The starting design is a 70-residue, three-helix minibinder against a cupin domain protein from Acinetobacter. Its first two helices lie across the target's largely nonpolar strands and neighboring loops, while the third touches only the edge. All structures and binding effects here are computed estimates, untested by experiment.

Target: MTTENFDGNTVFDKGITSEEFAVFFTGTSYRSDLSTDPVEISNITFSPSARTKWHYHHTAEILLITGGTGWHQEDGQPAQRIQAGDVINVKAGTKHWHGASKDNWLSHIAITVPGENTATDIFDDVSDEEYNQLA

Starting design: SSSISPEERKEEVKELIKAFAELIEVLIKNPGDVDFLKKLVAEIVEAQKGGKDLAEIKEKIEELLEELAS

Structure prediction before any mutation:
Amino acid sequence: MTTENFDGNTVFDKGITSEEFAVFFTGTSYRSDLSTDPVEISNITFSPSARTKWHYHHTAEILLITGGTGWHQEDGQPAQRIQAGDVINVKAGTKHWHGASKDNWLSHIAITVPGENTATDIFDDVSDEEYNQLA
Amino acid sequence: SSSISPEERKEEVKELIKAFAELIEVLIKNPGDVDFLKKLVAEIVEAQKGGKDLAEIKEKIEELLEELAS
Repeated sequence: MTTENFDGNTVFDKGITSEEFAVFFTGTSYRSDLSTDPVEISNITFSPSARTKWHYHHTAEILLITGGTGWHQEDGQPAQRIQAGDVINVKAGTKHWHGASKDNWLSHIAITVPGENTATDIFDDVSDEEYNQLA
Repeated sequence: SSSISPEERKEEVKELIKAFAELIEVLIKNPGDVDFLKKLVAEIVEAQKGGKDLAEIKEKIEELLEELAS
């Protein structure tokens, strides 16, 4: 079971980078807003080694991994390998990060569960030193 | 060459996203089995390889919504 030849393209619009979006990430990442009402749905694509900062949402988030391989880590837990076909349910207020592996792109749909506050709180970078210990 | 235009494909994706949004609203009220979502994601991944039609995936979601709405 391998997904080694993913090129960063799925059936979902890859979108673009922007200054507001790029501040959330290390490396090159793309975002397309696919739906905003009634449920926020986006497509997020990470180039190899690109990754989010540590962050959390005030509502739950569901990630549908649609291409490639990468990592997902919740605060206080070991990092877990993720790949196309995976579904990750991140509970509200759970500090975490995710991103692409060193050798492959990662693409996922992000679904923000509706609620009173859907804003994202952003924390520290995942340093190259921390990241490279996983690969 | 494909039998559907890029505009038609974009419309199929939008319709799939709407169906997903409705499903999530139902699942929030009835916390469900993650295995169902995994099956849908697997079908999307297979469709990207040319194996399945996105419209068929949307129809499956709509059928499930009818069953869950009971």

Each candidate is built from the best design so far, the incumbent, and compared with it. Changed residues always belong to the binder, and the residues they touch belong to the target.

## Candidate 1

Q: Arg9 grazes Val11, Ile28 meets Val113, and Gln48 hydrogen-bonds to the Val11 and Thr66 backbones. What do Arg9Trp, Ile28Lys and Gln48Phe do?

A: They are predicted to destabilize the complex severely, and no reliable pose emerges. Phenylalanine cannot make glutamine's side-chain hydrogen bonds, which may contribute.

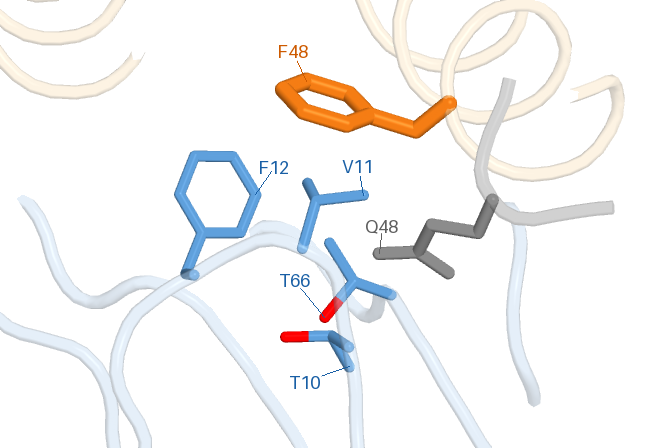
Gln48Phe overlaid on the incumbent's pose near Thr10, Val11, Phe12 and Thr66, with the old side chain gray, the new orange and target residues blue. Dashes in these pictures mark polar contacts in a single prediction; the description keeps to bonds found in a majority of the models.

## Candidate 2

Q: Ala21 rests against Pro38 and Val39, Val34 has no lasting partner, and Leu37 covers Val87. How do Ala21Gln, Val34Leu and Leu37Asn fare?

A: This is expected to be a much weaker binder. Gln21 hydrogen-bonds to Ser35 and the Asp37 backbone, but Asn37 puts a polar amide against nonpolar Val87, a plausible cost.

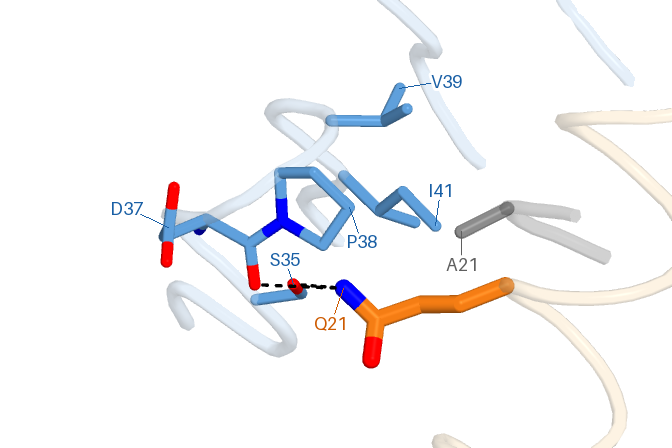
Ala21Gln beside target Ser35, Asp37, Pro38 and Val39.

## Candidate 3

Q: Glu25 touches Pro38, Ile28 touches Val113, and Gln48 bonds to the target's backbone. What about Glu25Ala, Ile28Leu and Gln48Asn?

A: Predicted affinity hardly moves. Ala25 still meets Pro38, Leu28 adds Val39, and Asn48 retains the backbone bonds, so the shorter amide seems adequate.

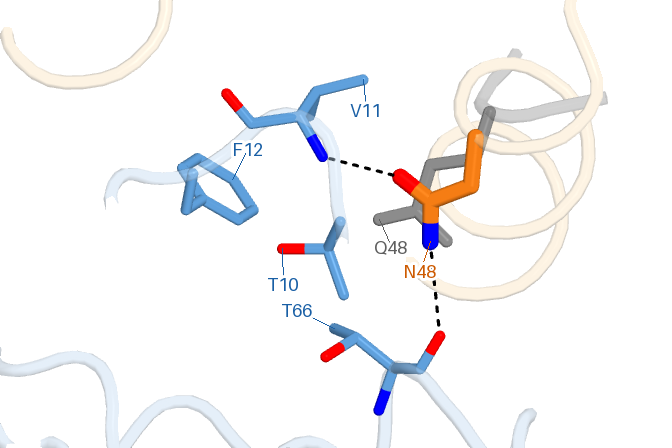
Gln48Asn beside target Thr10, Val11, Phe12 and Thr66.

## Candidate 4

Q: Ile17 sits against Phe12, Leu34 and Ile41, Phe20 against Leu64, and Val45 against Thr66 and Ala84. What follows from Ile17Trp, Phe20Met and Val45His?

A: The trio is expected to hurt badly. Modeling finds no dependable pose, perhaps because two bulky rings replace compact side chains.

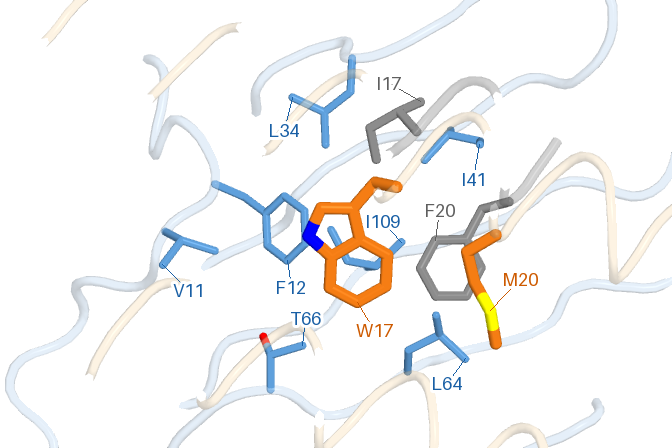
Ile17Trp and Phe20Met overlaid on the incumbent's pose near target Phe12, Leu34, Ile41 and Leu64.

## Candidate 5

Q: Ala21 contacts Pro38 and Val39, Ile28 contacts Val113, and Ile44 contacts Phe12. Do Ala21Asn, Ile28Leu and Ile44Val matter?

A: Little difference in binding is expected. Asn21 hydrogen-bonds to Ser35 and the Val39 backbone, and the other two broaden their contacts. The new bonds may merely repay the cost of shedding water.

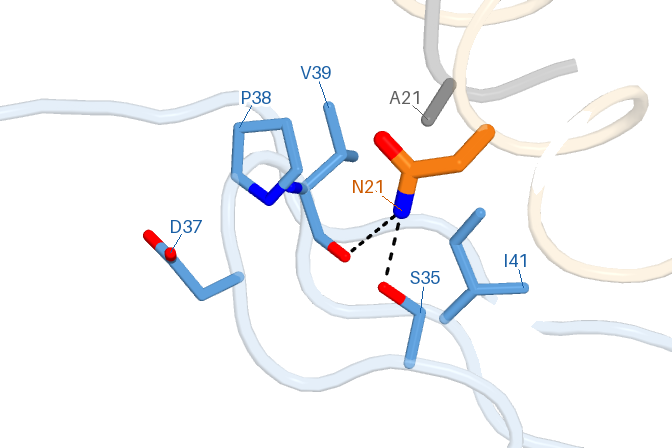
Ala21Asn beside target Ser35, Pro38 and Val39.

## Candidate 6

Q: Val13, in the first helix, leans on Phe12. What does Val13Lys do?

A: It is expected to enhance affinity, and this candidate becomes the incumbent. Lys13 forms a salt bridge with the target's Asp13, while the binder's Phe20 gains Phe12 and Ile109. Either the longer side chain's reach or the adjusted packing could be responsible.

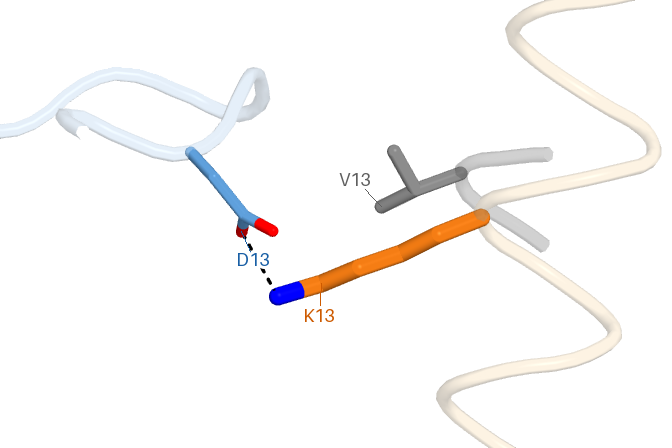
Val13Lys near target Asp13, with the earlier binder overlaid on the candidate's pose.

## Candidate 7

Q: Glu25 lies against Pro38 and Val39, Leu37 against Ile62 and Val87, and Val41 against Leu64 and Gly85. What comes of Glu25Val, Leu37Met and Val41Tyr?

A: A far weaker binder is predicted, although Tyr41 adds contacts and bonds to the Ile65 backbone. Its ring may prop the second helix away from the strands.

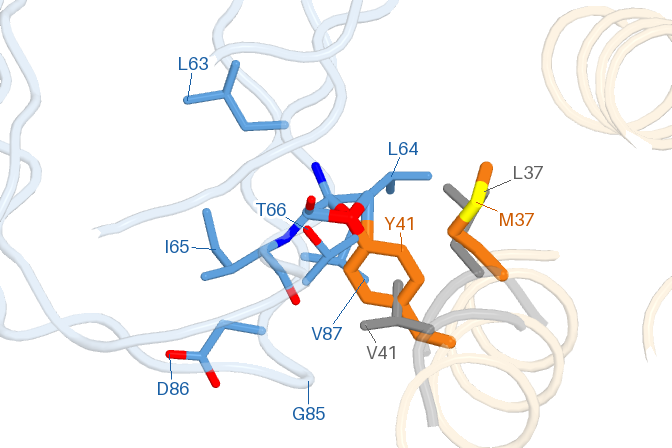
Val41Tyr and Leu37Met near target Leu64, Ile65, Gly85 and Val87.

## Candidate 8

Q: Phe20 nestles among Phe12, Ile41, Leu64 and Ile109, Lys38 touches Val87, and Ile44 meets Val11, Phe12 and Thr66. How about Phe20Tyr, Lys38Arg and Ile44Glu?

A: These are expected to reduce affinity sharply. Tyr20 loses Ile41 and Leu64, and Glu44 brings a charge to mostly nonpolar neighbors. Burying either polar group is probably costly.

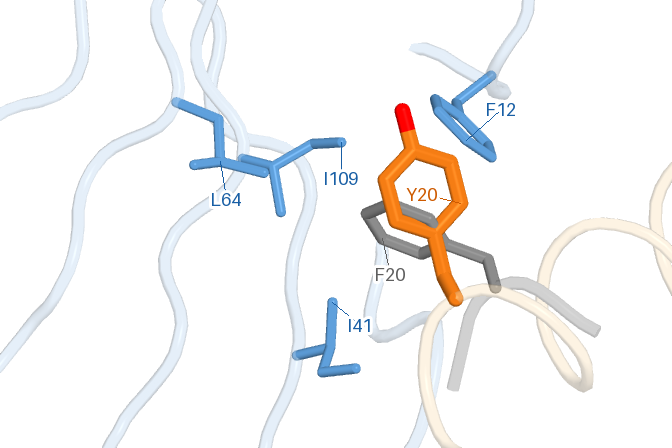
Phe20Tyr among target Phe12, Ile41, Leu64 and Ile109.

## Candidate 9

Q: Ile24 fits against Ile41 and Ile111. What is the effect of Ile24Trp?

A: This change alone is predicted to destabilize the complex greatly. Trp24 reaches Val39 and Ile62 but leaves Ile41, and the binder's Ile17 and Phe20 both lose Phe12. The large ring likely displaces the first helix.

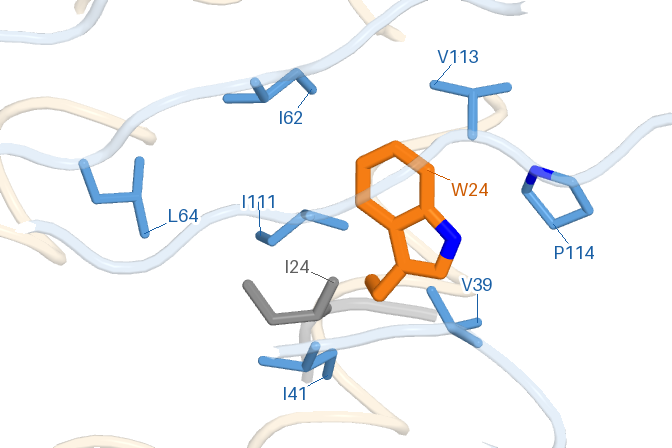
Ile24Trp among target Val39, Ile41, Ile62 and Ile111.

## Candidate 10

Q: Glu25 touches Pro38 and Val39, Val34 lacks a regular partner, and Ile57 touches Val11. What happens with Glu25Val, Val34Leu and Ile57Val?

A: They are expected neither to help nor to hurt much. Leu34 gains Val87, Val25 keeps only Pro38, and Val57 lets go, suggesting that these peripheral contacts count for little or cancel.

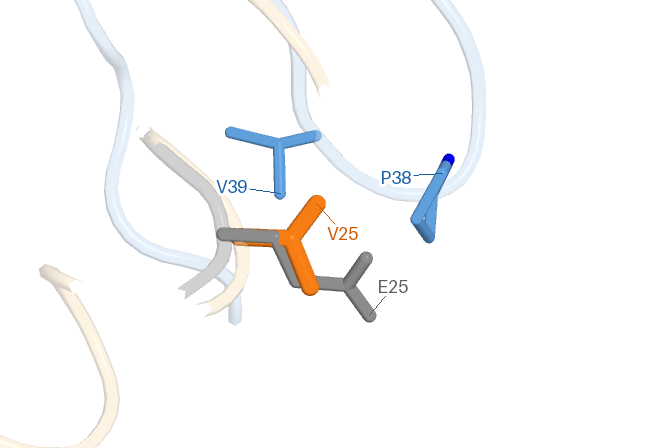
Glu25Val beside target Pro38 and Val39.

## Candidate 11

Q: Phe20 fills its nonpolar patch, Glu25 borders Pro38 and Val39, and Val41 faces Leu64 and Gly85. Where do Phe20Leu, Glu25Met and Val41His lead?

A: Predicted affinity falls steeply. Leu20 misses Leu64 and Ile109. His41 bonds to the Ile65 backbone, but the binder's Leu37 and Lys38 lose Val87, again suggesting crowding by a ring.

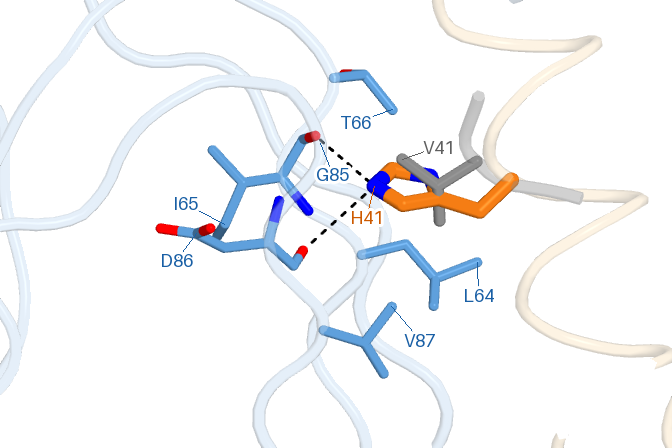
Val41His near target Leu64, Ile65, Gly85 and Val87.

## Candidate 12

Q: Ile17 contacts Phe12 and Leu34, Glu25 contacts Pro38 and Val39, and Lys38 contacts Val87. What do Ile17Lys, Glu25Val and Lys38Arg bring?

A: The result is expected to be a stronger binder, and all three carry forward. Lys17 and Val25 keep the same partners and Arg38 only brushes Val87, so contacts do not explain the gain. Added positive charge might suit this acidic target.

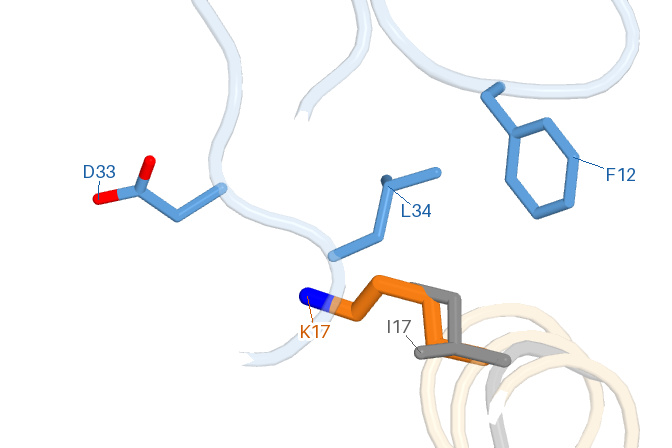
Ile17Lys near target Phe12, Asp33 and Leu34.

## Candidate 13

Q: Leu37 covers Leu64 and Val87, Val41 meets Leu64 and Gly85, and Ile44 meets Val11 and Thr66. How do Leu37Met, Val41Thr and Ile44Pro turn out?

A: They are expected to hurt severely, leaving no credible pose. Proline interrupts helical hydrogen bonding, making it the likeliest cause.

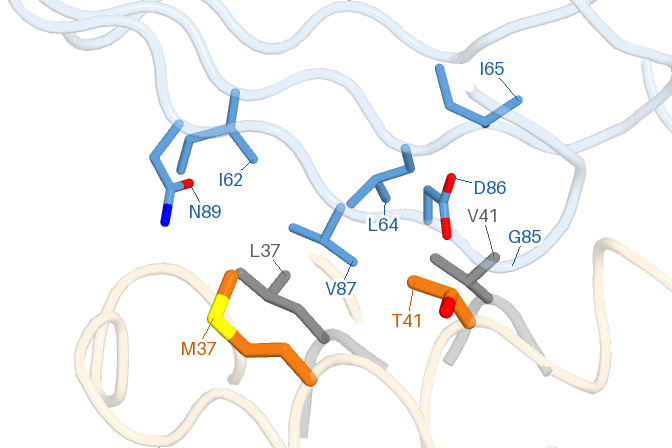
Val41Thr and Leu37Met near target Leu64, Gly85 and Val87.

## Candidate 14

Q: Pro31 occupies a binder loop without consistent target contact. Does Pro31Asn make a difference?

A: The complex is predicted to be about as stable. Asn31 also finds no lasting partner, which probably explains the tolerance.

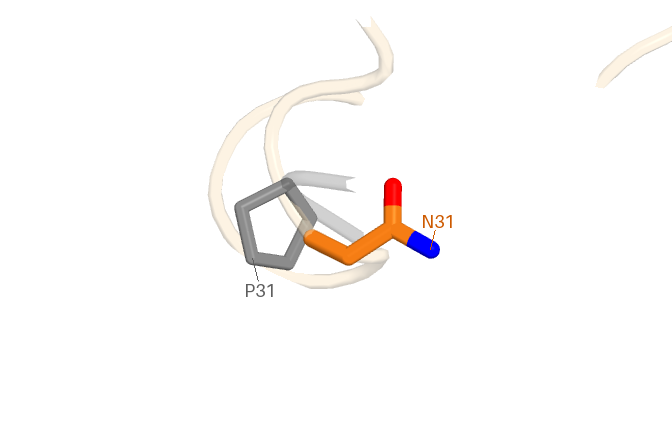
Pro31Asn, with no target residue near enough to draw.

## Candidate 15

Q: Lys13 forms a salt bridge with the target's Asp13. What does Lys13Met do?

A: Affinity is expected to stay level, so lysine remains. Met13 trades the bridge for packing against Phe12. A long side chain apparently serves here with or without charge.

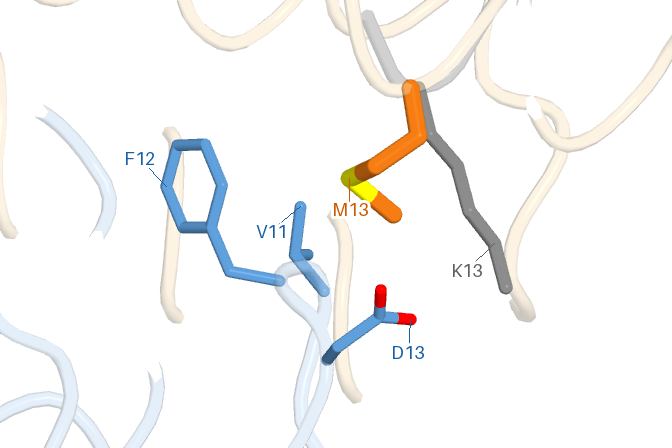
Lys13Met near target Val11, Phe12 and Asp13.

## Candidate 16

Q: Ala21 only skims Ser35 and Ile41, while Leu27 and Ala69 have no steady partners. What of Ala21Ile, Leu27Phe and Ala69Lys?

A: Together they are predicted to stabilize the complex, giving a new incumbent. Ile21 settles against Leu34 and Ile41, Phe27 grazes Ile62, and Lys69 stays clear. Fuller nonpolar packing is a plausible reason, though no change is tested alone.

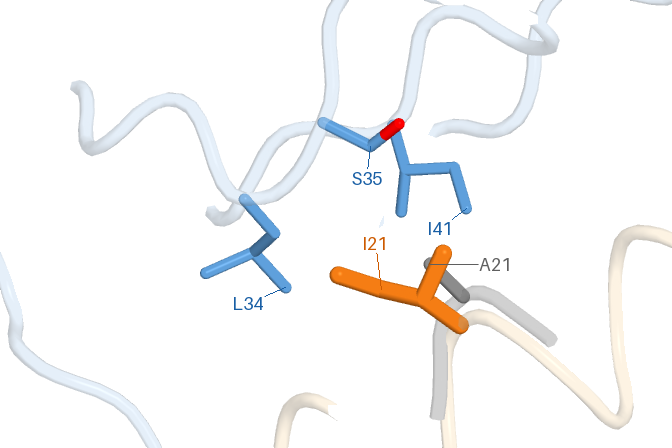
Ala21Ile beside target Leu34, Ser35 and Ile41.

## Candidate 17

Q: Gln48 touches Val11 and hydrogen-bonds to the Thr66 backbone. How does Gln48Leu compare?

A: It is expected to reduce affinity. Leu48 contacts Phe6, Val11 and Thr66, but this packing apparently cannot replace the hydrogen bond.

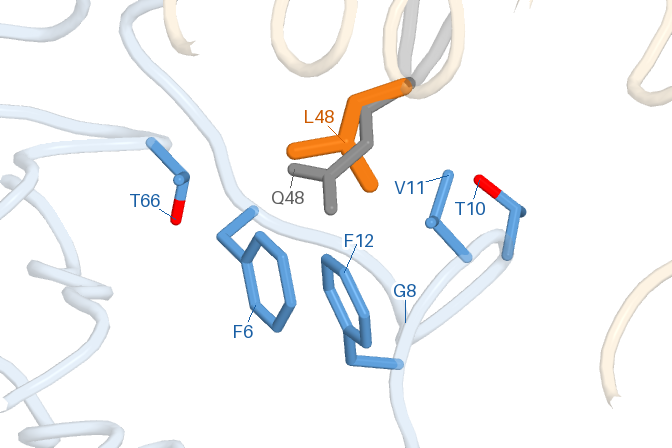
Gln48Leu near target Phe6, Val11 and Thr66.

## Candidate 18

Q: With Gln48 still bonded to the Thr66 backbone, what does Gln48Asn do?

A: No real shift in binding is predicted, and glutamine stays. Asn48 bonds to Thr10 and the Val11 backbone instead, suggesting that an amide matters more than its exact partner.

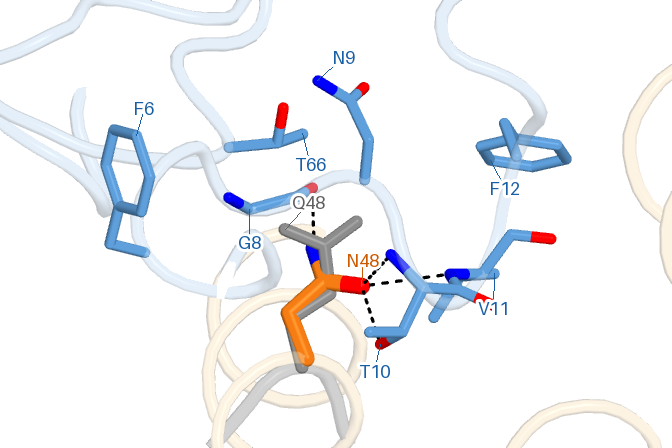
Gln48Asn near target Thr10, Val11 and Thr66.

## Candidate 19

Q: Ile24 meets Ile41 and Ile111, Gln48 meets Val11 and Thr66, and Ala55 has no stable contact. What results from Ile24Val, Gln48Asn and Ala55Ser?

A: This is expected to be a much weaker binder. Val24 keeps its partners and Asn48 bonds to the Asn9 backbone, but the binder's Ile44 loses Phe12 and Thr66. Since Gln48Asn alone is tolerated, looser packing by Val24 or a helix weakened by Ser55 may contribute.

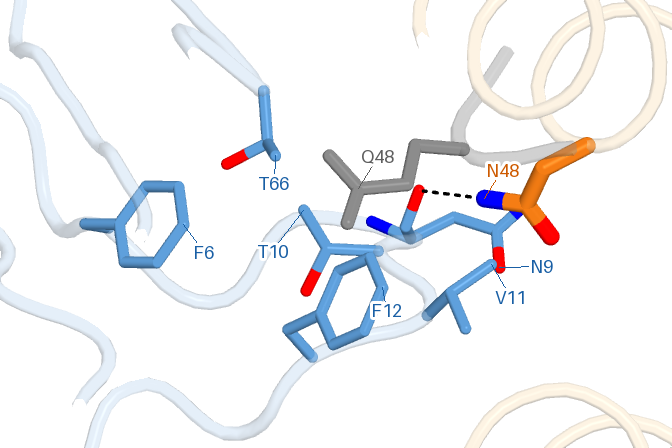
Gln48Asn near target Asn9, Val11 and Thr66.

## The resulting design

Candidate 16 is the overall best and is expected to be a far stronger binder than the start. It carries Val13Lys, Ile17Lys, Ala21Ile, Glu25Val, Leu27Phe, Lys38Arg and Ala69Lys.

Final design: SSSISPEERKEEKKELKKAFIELIVVFIKNPGDVDFLRKLVAEIVEAQKGGKDLAEIKEKIEELLEELKS

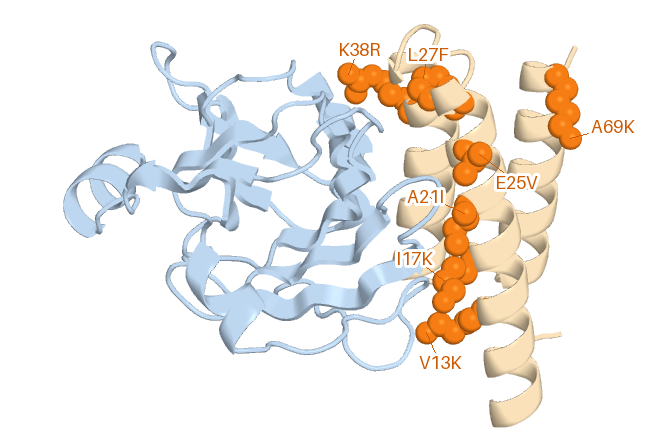
The final complex, target pale blue and binder pale orange, with side chains that differ from the start as orange spheres.

## What this target wants

The predictions favor a closely fitted nonpolar center. On the binder's first helix, Phe20 covers the target's Phe12, Leu64 and Ile109, while isoleucines at 21, 24 and 28 span its Leu34, Ile41 and Ile111. On the second, aliphatic Leu37, Val41, Ile44 and Val45 cover the target's surface around Leu64, Thr66 and Val87.

At the binder's rim, they favor a long side chain at 13 and an amide at 48 that can hydrogen-bond to the target's backbone, and they accommodate positive charge at 17 and 38.

They disfavor tryptophan at binder position 24 and leucine at 48. Less certainly, because these come in combinations, they argue against rings at 41, replacing Phe20, shrinking Ile24, polar groups at 37 or 44, and proline within the second helix.